Researcher: A leucine on a strand of the target lies tucked against the nanobody's framework and CDR2. The target is a cupin type-2 domain-containing protein from Candidatus Edwardsbacteria, and numbering is sequential along each chain.

Target: MVTIETLDFNTAEKARKGVFSQPQALVNYLHLKQGQEVPKHLANADMVYLIVLQGEGVFNFEEKDHVMKHGQLAAVTRGTPMHITNQRPEDLGFLVIKTPNPEIE

Starting nanobody: QVQLVESGGGLVQPGGSLRLSCVDSRSERFKPDVNWYRQAPGKERELVAALLPKDISGYADSVKGRFTISRDNAKNTVYLQMRDLKPEDTAVYYCNLLQSGPSFLGPWGQGTQVTVSS

Predicted structure:
């Protein structure tokens, strides 16, 4: 079965869109305006992949800041502390892929 | 709508202990991820401890070895056991959980005040 989804990068507010959700993986799209954040938390899946699709963000992993922009991606393991902020006037859009899906038992 | 209630705070002397509780007042259901945060006056809210799937726990460096997060599934309660408390642990403590909604976290509760003073 093939499912195709299109992301809308033109949103007025902080947004989180569930793109795909199966036992094997959860794919979410997150959109942050200037000054918005994903609050500090720990990675809750065996692997969490973050892929920047638009803009530039500060991705804090393990108390170290990484400036990540379009075309860059990161892989983090369960328990990694992370905090994501958009400090730029341009919107930050990125995928978060979690394997296996932590929301499905 | 999930509503978490924090309790167990109080005034304690340095070196003392407290156990905080986090209860979901609306649900009989298991919650997979619960995080404890704290906020001192004039400071940003910080992550203190988290309980992840498969009973994996994580802690801020400032509390490692002194704080323990645990879950009692029969009571649908998550605890934060705090030992060897220090004045710098003084803060309002909040529990929250990861959600799939646009805020990523549930709404913040009122929290429970912990004050460590001689």
């Amino acid at each position: 079965m093939v499912t195709i989804e299109t992301l809308d990068f033109n949103t007025a507010e902080k947004a989180r869109k569930g793109v795909f959700s199966q036992p094997q993986a959860l794919v979410n799209y997150l959109h942050l305006k200037q000054g918005q954040e994903v609050p500090k938390h720990l990675a809750n899946a065996d692997m969490v992949y973050l892929i920047v699709l638009q803009g530039e963000g500060v991705f804090n992993f393990e108390e170290k800041d990484h400036v990540m922009k379009h075309g860059q991606l990161a892989a983090v393991t369960r328990g990694t502390p992370m905090h994501i902020t958009n400090q730029r006037p341009e919107d930050l859009g990125f995928l978060v892929i979690k394997t296996p899906n932590p929301e499905i038992e | 709508q999930v509503q978490l209630v924090e309790s167990g705070g109080g005034l304690v002397q340095p070196g003392g202990s407290l156990r905080l509780s986090c209860v979901d007042s609306r649900s009989e259901r298991f919650k997979p991820d619960v995080n404890w945060y704290r906020q001192a006056p004039g400071k940003e809210r910080e992550l203190v401890a988290a309980l992840l799937p498969k009973d994996i726990s994580g802690y801020a460096d400032s509390v490692k070895g002194r704080f323990t997060i645990s879950r009692d599934n029969a009571k649908n309660t998550v605890y934060l056991q705090m030992r060897d408390l220090k004045p710098e642990d003084t803060a309002v403590y909040y529990c929250n959980l990861l959600q799939s909604g646009p805020s990523f976290l549930g709404p913040w509760g009122q929290g429970t005040q912990v004050t460590v003073s001689s």

What holds them together?

Modeller: The structures and outcomes all come from computation, not experiment. That leucine, target L42, meets binder L47, A50 and L52. Binder Y37 hydrogen-bonds to the target's K40 backbone, and CDR3 covers target V38, P39 and H41. Every mutation is in the binder, and each variant is compared with the baseline, the best design so far.

Researcher: What do I56L and S100R do? I56, in CDR2, grazes target R78, and S100, in CDR3, grazes target R16 and E103.

Modeller: They are computed to be neutral, so the start remains the baseline. L56 rests against target R78 and R100 forms a salt bridge with target E103, but these added contacts bring no net gain.

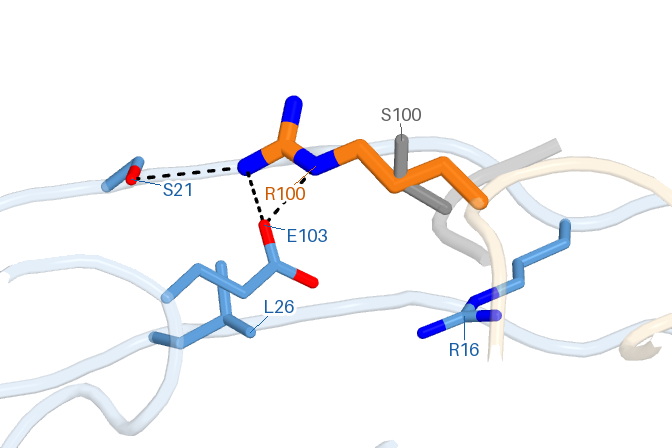
S100R beside target R16, S21, L26 and E103, with the old side chain gray, the new one orange and target residues blue. The close-ups each come from a single predicted structure, whose polar contacts are dashed; some don't hold up in repeat predictions, and the text doesn't count them.

Researcher: And N35S, S100G and G101S? N35, in CDR1, brushes target H41, while S100 and G101 brush target R16.

Modeller: Again the computed effect is neutral. S101 gains a backbone hydrogen bond to target R16, perhaps offset by binder F104 and L105 leaving target H41 and P39.

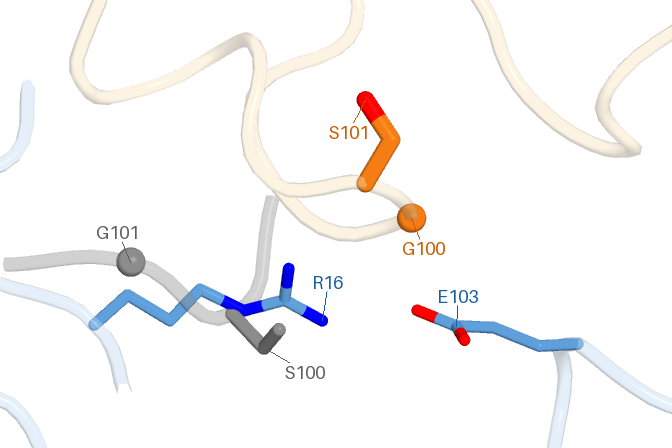
S100G and G101S near target R16 and E103, with the old binder laid onto the new pose.

Researcher: K54, in CDR2, sits near the like charge of target R78, which I56 skims. What about K54M with I56K?

Modeller: That is computed to be strongly unfavorable, leaving no reliable placement of the binder. One positive charge goes, but another arrives beside target R78, which may be the trouble.

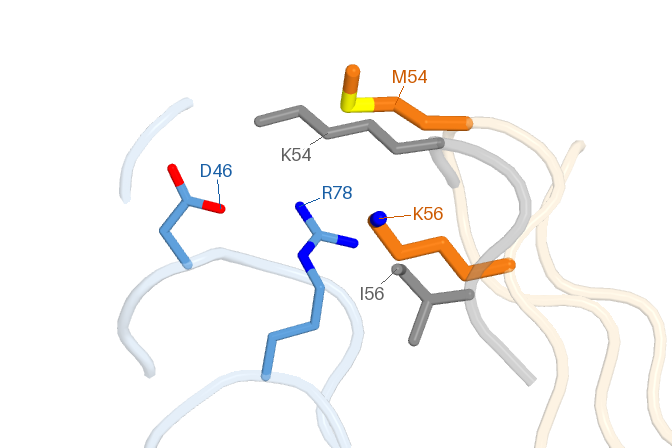
K54M and I56K with target D46 and R78.

Researcher: How do S100P, P102D and L105F fare? Binder S100 and P102 lightly touch target R16, and L105 leans on target P39.

Modeller: The variant is computed to make little difference. F105 reaches target H41 as well as P39, but binder F104 lets go of that histidine, so one ring may simply substitute for another.

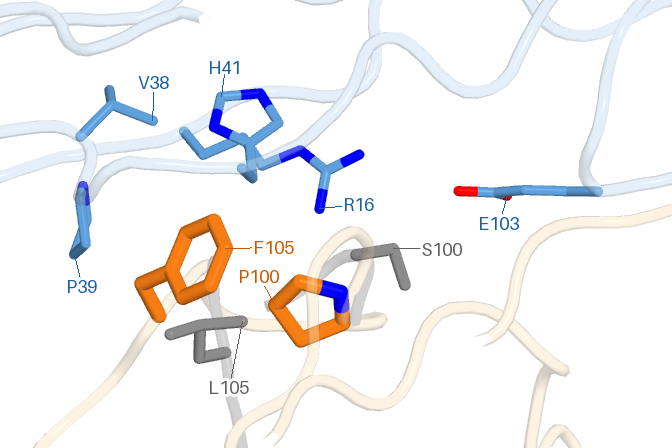
L105F and S100P with target R16, V38, P39, H41 and E103.

Researcher: Suppose S103K comes with F104H? S103 just reaches target K14, and F104 lies against target V38 and H41.

Modeller: The pair is computed to be unfavorable, and the docking becomes uncertain. Lysine may be repelled by target K14, and histidine is probably too polar for target V38.

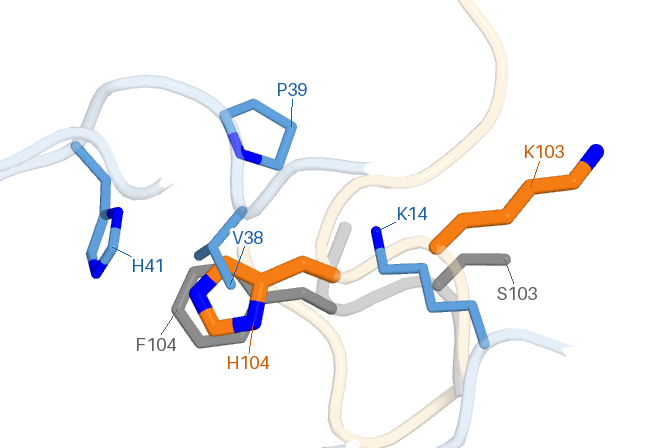
F104H and S103K with target K14, V38, P39 and H41.

Researcher: What of D33P and A50G? D33, in CDR1, hydrogen-bonds to target N44, and A50 touches target L42.

Modeller: These too are computed to be unfavorable, with no dependable model of the complex. Proline cannot supply aspartate's hydrogen bond, and glycine removes a methyl group from against the leucine. Either could matter.

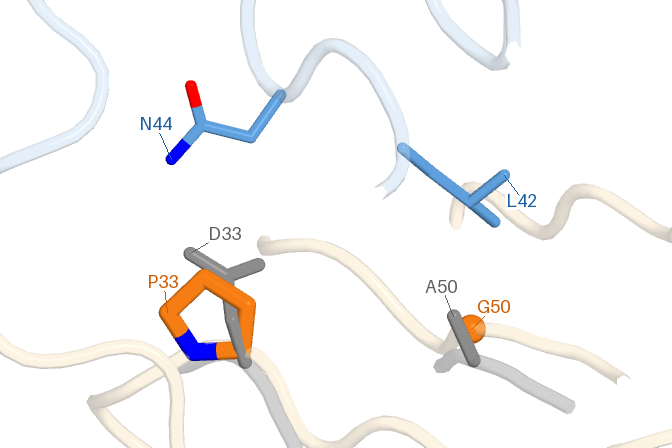
D33P and A50G with target L42 and N44.

Researcher: And A50G with G101E, where A50 meets target L42 and G101 only skims target R16?

Modeller: Computed to be unfavorable, again without a trustworthy placement. The shared A50G suggests that the methyl group matters, though it never appears alone.

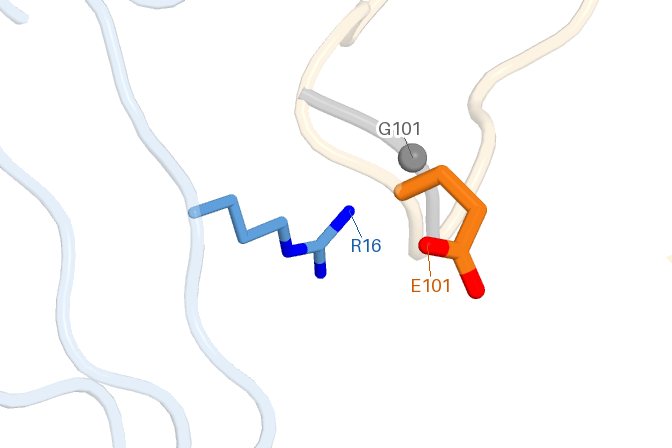
G101E near target R16.

Researcher: What happens with P102E and S103D? Both original residues graze target K14, and binder P102 also grazes target R16.

Modeller: Together they are computed to be favorable and enter the baseline. E102 lies along target K14 and A15, hydrogen-bonding to the A15 backbone, while D103 has no lasting contact. Acids plausibly suit this lysine- and arginine-rich stretch, but the credit cannot be divided.

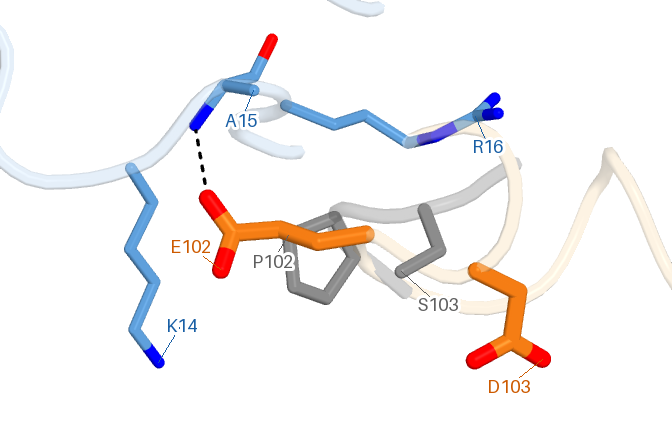
P102E and S103D with target K14, A15 and R16.

Researcher: On that baseline, I56 brushes target R78 and S100 touches nothing steadily. What about I56L with S100P?

Modeller: The combination is computed to be unfavorable. L56 meets target R78 and P100 meets target P102 and E103, but the binder shifts. Its L98 loses a backbone hydrogen bond to target R16 and contact with target P39, which may outweigh the gains.

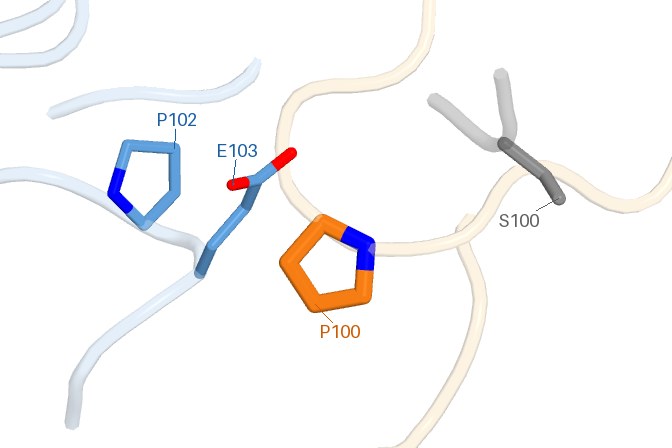
S100P near target P102 and E103, with the old binder laid onto the new pose.

Researcher: Take F30S, Q99D and E102D. F30, in CDR1, contacts target E105, Q99 hydrogen-bonds to target K98, and E102 holds target K14 and A15.

Modeller: That set is computed to be unfavorable. S30 loses contact, D99 sits near the like charge of target E103, and D102 hardly reaches target A15. Keeping the charge at binder position 102 may not suffice without glutamate's length.

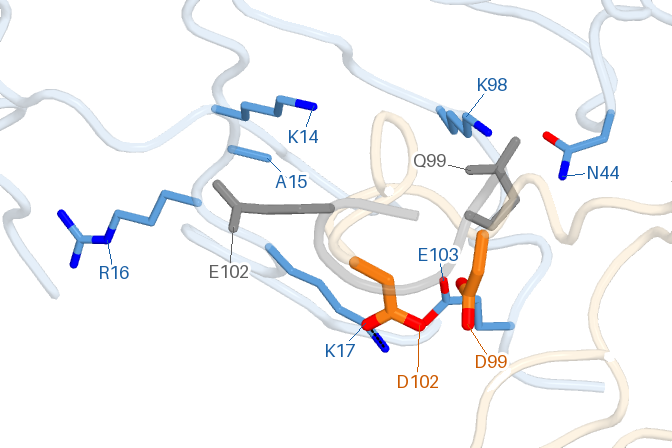
Q99D and E102D with target K14, A15, R16, K17, N44, K98 and E103.

Researcher: And G101Q, E102D and F104S? G101 makes a backbone hydrogen bond to target R16, E102 bonds to target A15, and F104 nestles among target A15, R16, L32 and V38.

Modeller: The result is computed to be unfavorable. The binder moves, Q101 and D102 settle against target R16, and S104 only brushes target P39. New polar contacts, including a salt bridge from binder D103 to target K98, apparently cannot replace the lost hydrophobic bulk.

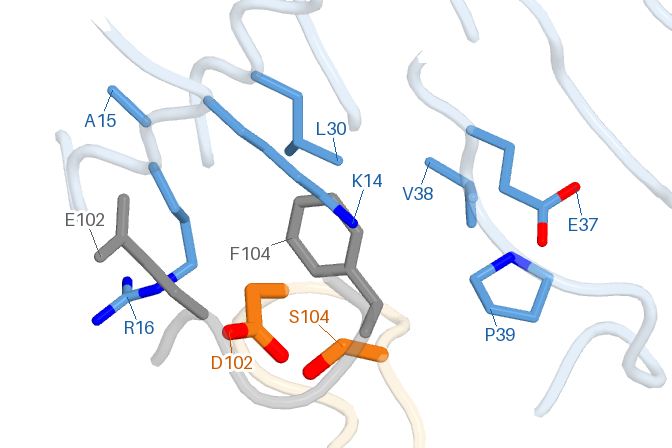
F104S and E102D with target K14, A15, R16, L30, E37, V38 and P39.

Researcher: How about F30D with E102L, replacing the residues against target E105 and target K14 and A15, respectively?

Modeller: This variant is computed to be unfavorable as well. D30 has no stable partner, and L102 lies against target K17 in a shifted arrangement. Leucine offers neither charge nor a side-chain hydrogen bond, a likely cost among basic residues.

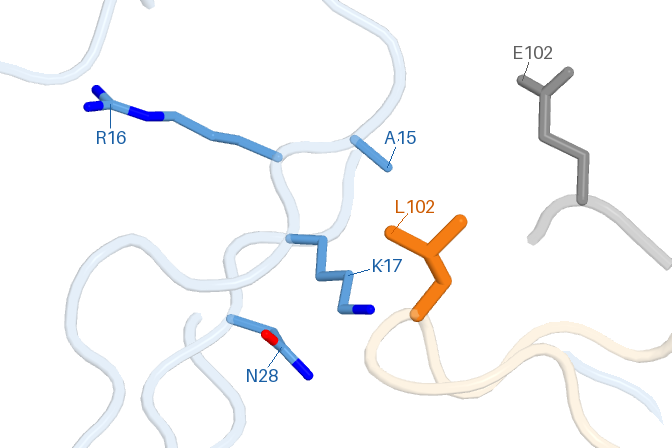
E102L with target A15, R16, K17 and N28, with the old binder laid onto the new pose.

Researcher: What do F30Y and L105G give? F30 rests on target E105, and L105 on target A15 and Q36.

Modeller: They are computed to be unfavorable. Y30 moves to target E103, G105 scarcely meets target P39, and binder Q99 loses its bond to target K98. Removing the leucine may loosen CDR3.

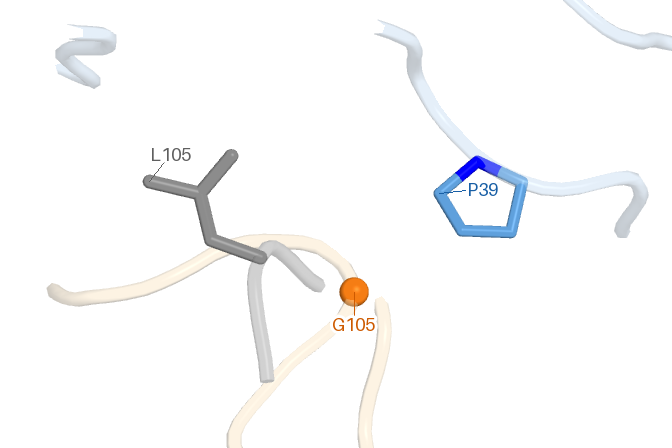
L105G near target P39, with the old binder laid onto the new pose.

Researcher: Consider P32H, A50M and L105S. P32, in CDR1, has no regular partner, A50 meets target L42, and L105 meets target A15 and Q36.

Modeller: The effect is computed to be strongly unfavorable, and no credible complex emerges. Methionine may crowd target L42, while serine gives up hydrophobic contact, but neither is isolated.

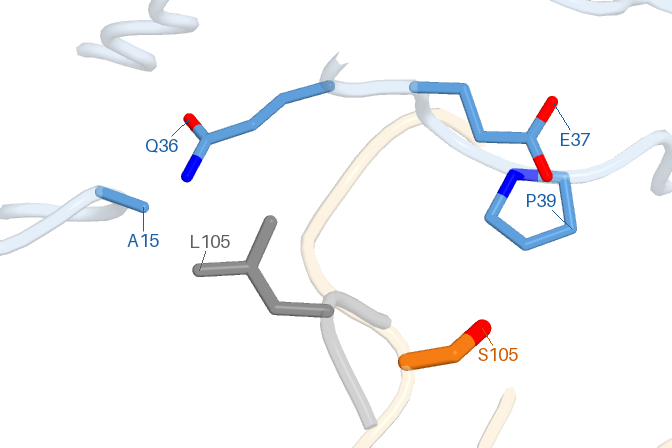
L105S with target A15, Q36, E37 and P39, with the variant laid onto the earlier design's pose.

Researcher: What about K54D and G58W in CDR2? K54 now lacks a steady contact, and G58 only grazes target L42.

Modeller: These are computed to be favorable, and both join the baseline. D54 forms a salt bridge with target R78, and W58 spreads over target K40, L42 and P81. The binder shifts, bringing its L52 and I56 against target R78 too. Complementary charge and a broad ring on nonpolar surface could both contribute.

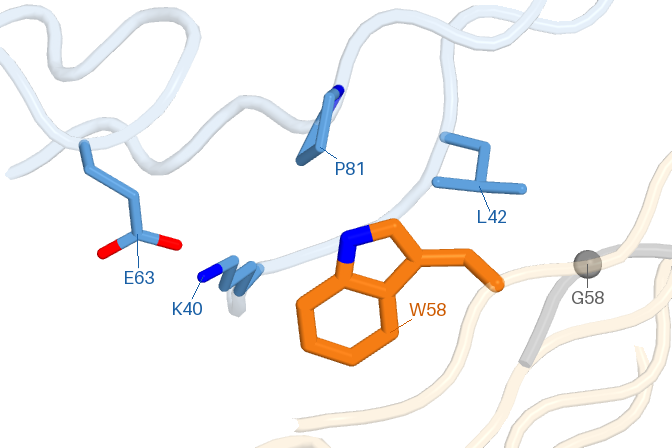
G58W with target K40, L42, E63 and P81.

Researcher: And L52Q with E102S? L52 touches target L42, N44 and R78, while E102 now contacts target R16 and hydrogen-bonds to target N28.

Modeller: That pairing is computed to be strongly unfavorable. Q52 keeps target L42 and bonds to the target's A43 backbone, but S102 loses its contacts. Binder D54 and I56 also release target R78, so both loops seem to lose their grip.

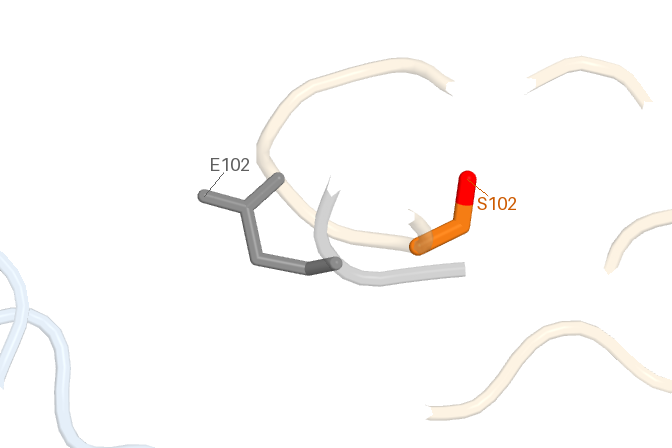
E102S, with the old binder laid onto the new pose and no target residue close enough to draw.

Researcher: What of D33L and L52I? D33 hydrogen-bonds to target N44, and L52 spans target L42, N44 and R78.

Modeller: The two are computed to be unfavorable. L33 touches target N44 without the hydrogen bond, and I52 retains only target L42. Isoleucine branches closer to the backbone, so shape may matter here as well as hydrophobicity.

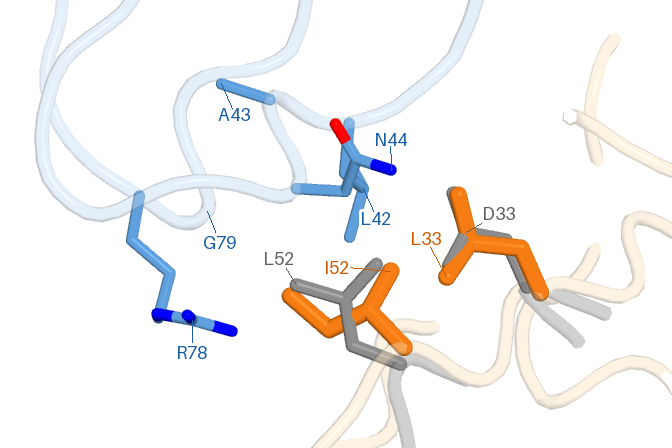
L52I and D33L with target L42, A43, N44, R78 and G79.

Researcher: How do F30S, S100P and F104L compare? F30 now has no steady partner, S100 hydrogen-bonds to target E103, and F104 lies on target P39 and H41, with a backbone bond to target K14.

Modeller: They are computed to be favorable, and all are carried forward. S30 stays free and P100 skims target P102 and E103. In a shifted arrangement, L104 fits against target K14, A15 and V38, and binder E102 gains a salt bridge with target K17. CDR3 may be better seated, but F30S and S100P also appeared in unfavorable variants, so context seems to matter.

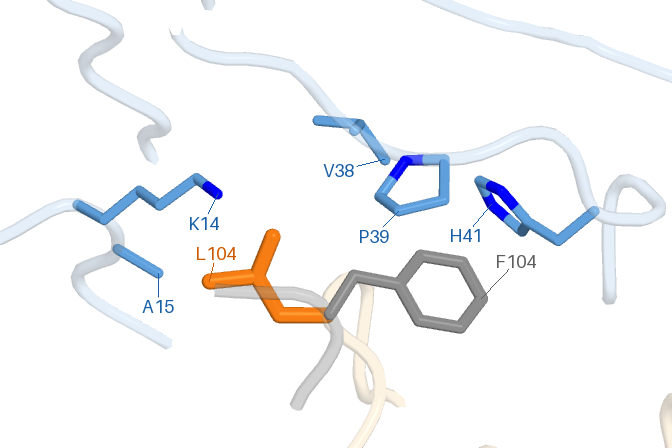
F104L with target K14, A15, V38, P39 and H41.

Researcher: And P53T with Q99S? P53, in CDR2, makes no consistent contact, and Q99 brushes target N44.

Modeller: That change is computed to be unfavorable. T53 grazes target R78, and S99 grazes target N44 and E103. The likely cost is indirect: binder E102 loses its salt bridge with target K17 and its backbone bond to target N44.

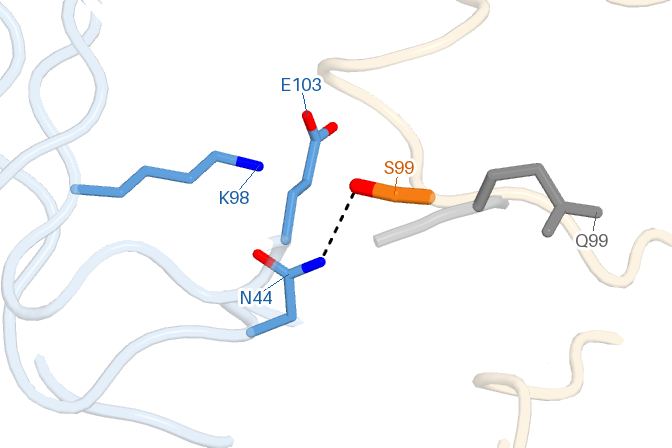
Q99S with target N44, K98 and E103.

Researcher: Which design is best overall?

Modeller: The one carrying F30S, K54D, G58W, S100P, P102E, S103D and F104L. It is computed to be far more favorable than the start, with a confidently predicted interface.

Final nanobody: QVQLVESGGGLVQPGGSLRLSCVDSRSERSKPDVNWYRQAPGKERELVAALLPDDISWYADSVKGRFTISRDNAKNTVYLQMRDLKPEDTAVYYCNLLQPGEDLLGPWGQGTQVTVSS

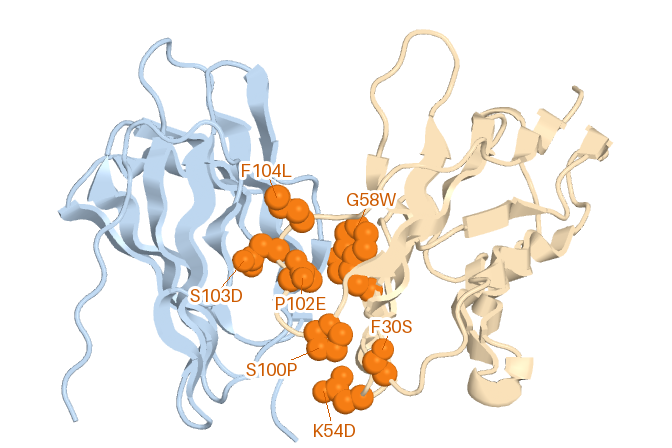
The whole final complex, with the target pale blue, the binder pale orange and side chains that differ from the start as orange spheres.

Researcher: What does this target want from a binder?

Modeller: The predictions favor nonpolar cover for target L42, from a small A50, a leucine-shaped L52 and a broad W58. They also favor acids facing the target's positive charges: binder D54 for target R78, E102 for target K17 and D103 for target K98. Binder D33 and Y37 supply hydrogen bonds to target N44 and the K40 backbone. In CDR3, hydrophobic L98, L104 and L105 cover target H41, V38 and P39, respectively.

Since mutations always come in groups, individual preferences are inferences. The predictions argue against resizing binder A50, replacing D33 or L52, shortening or neutralizing E102, putting lysine at binder positions 56 or 103, and making binder positions 104 or 105 polar or tiny.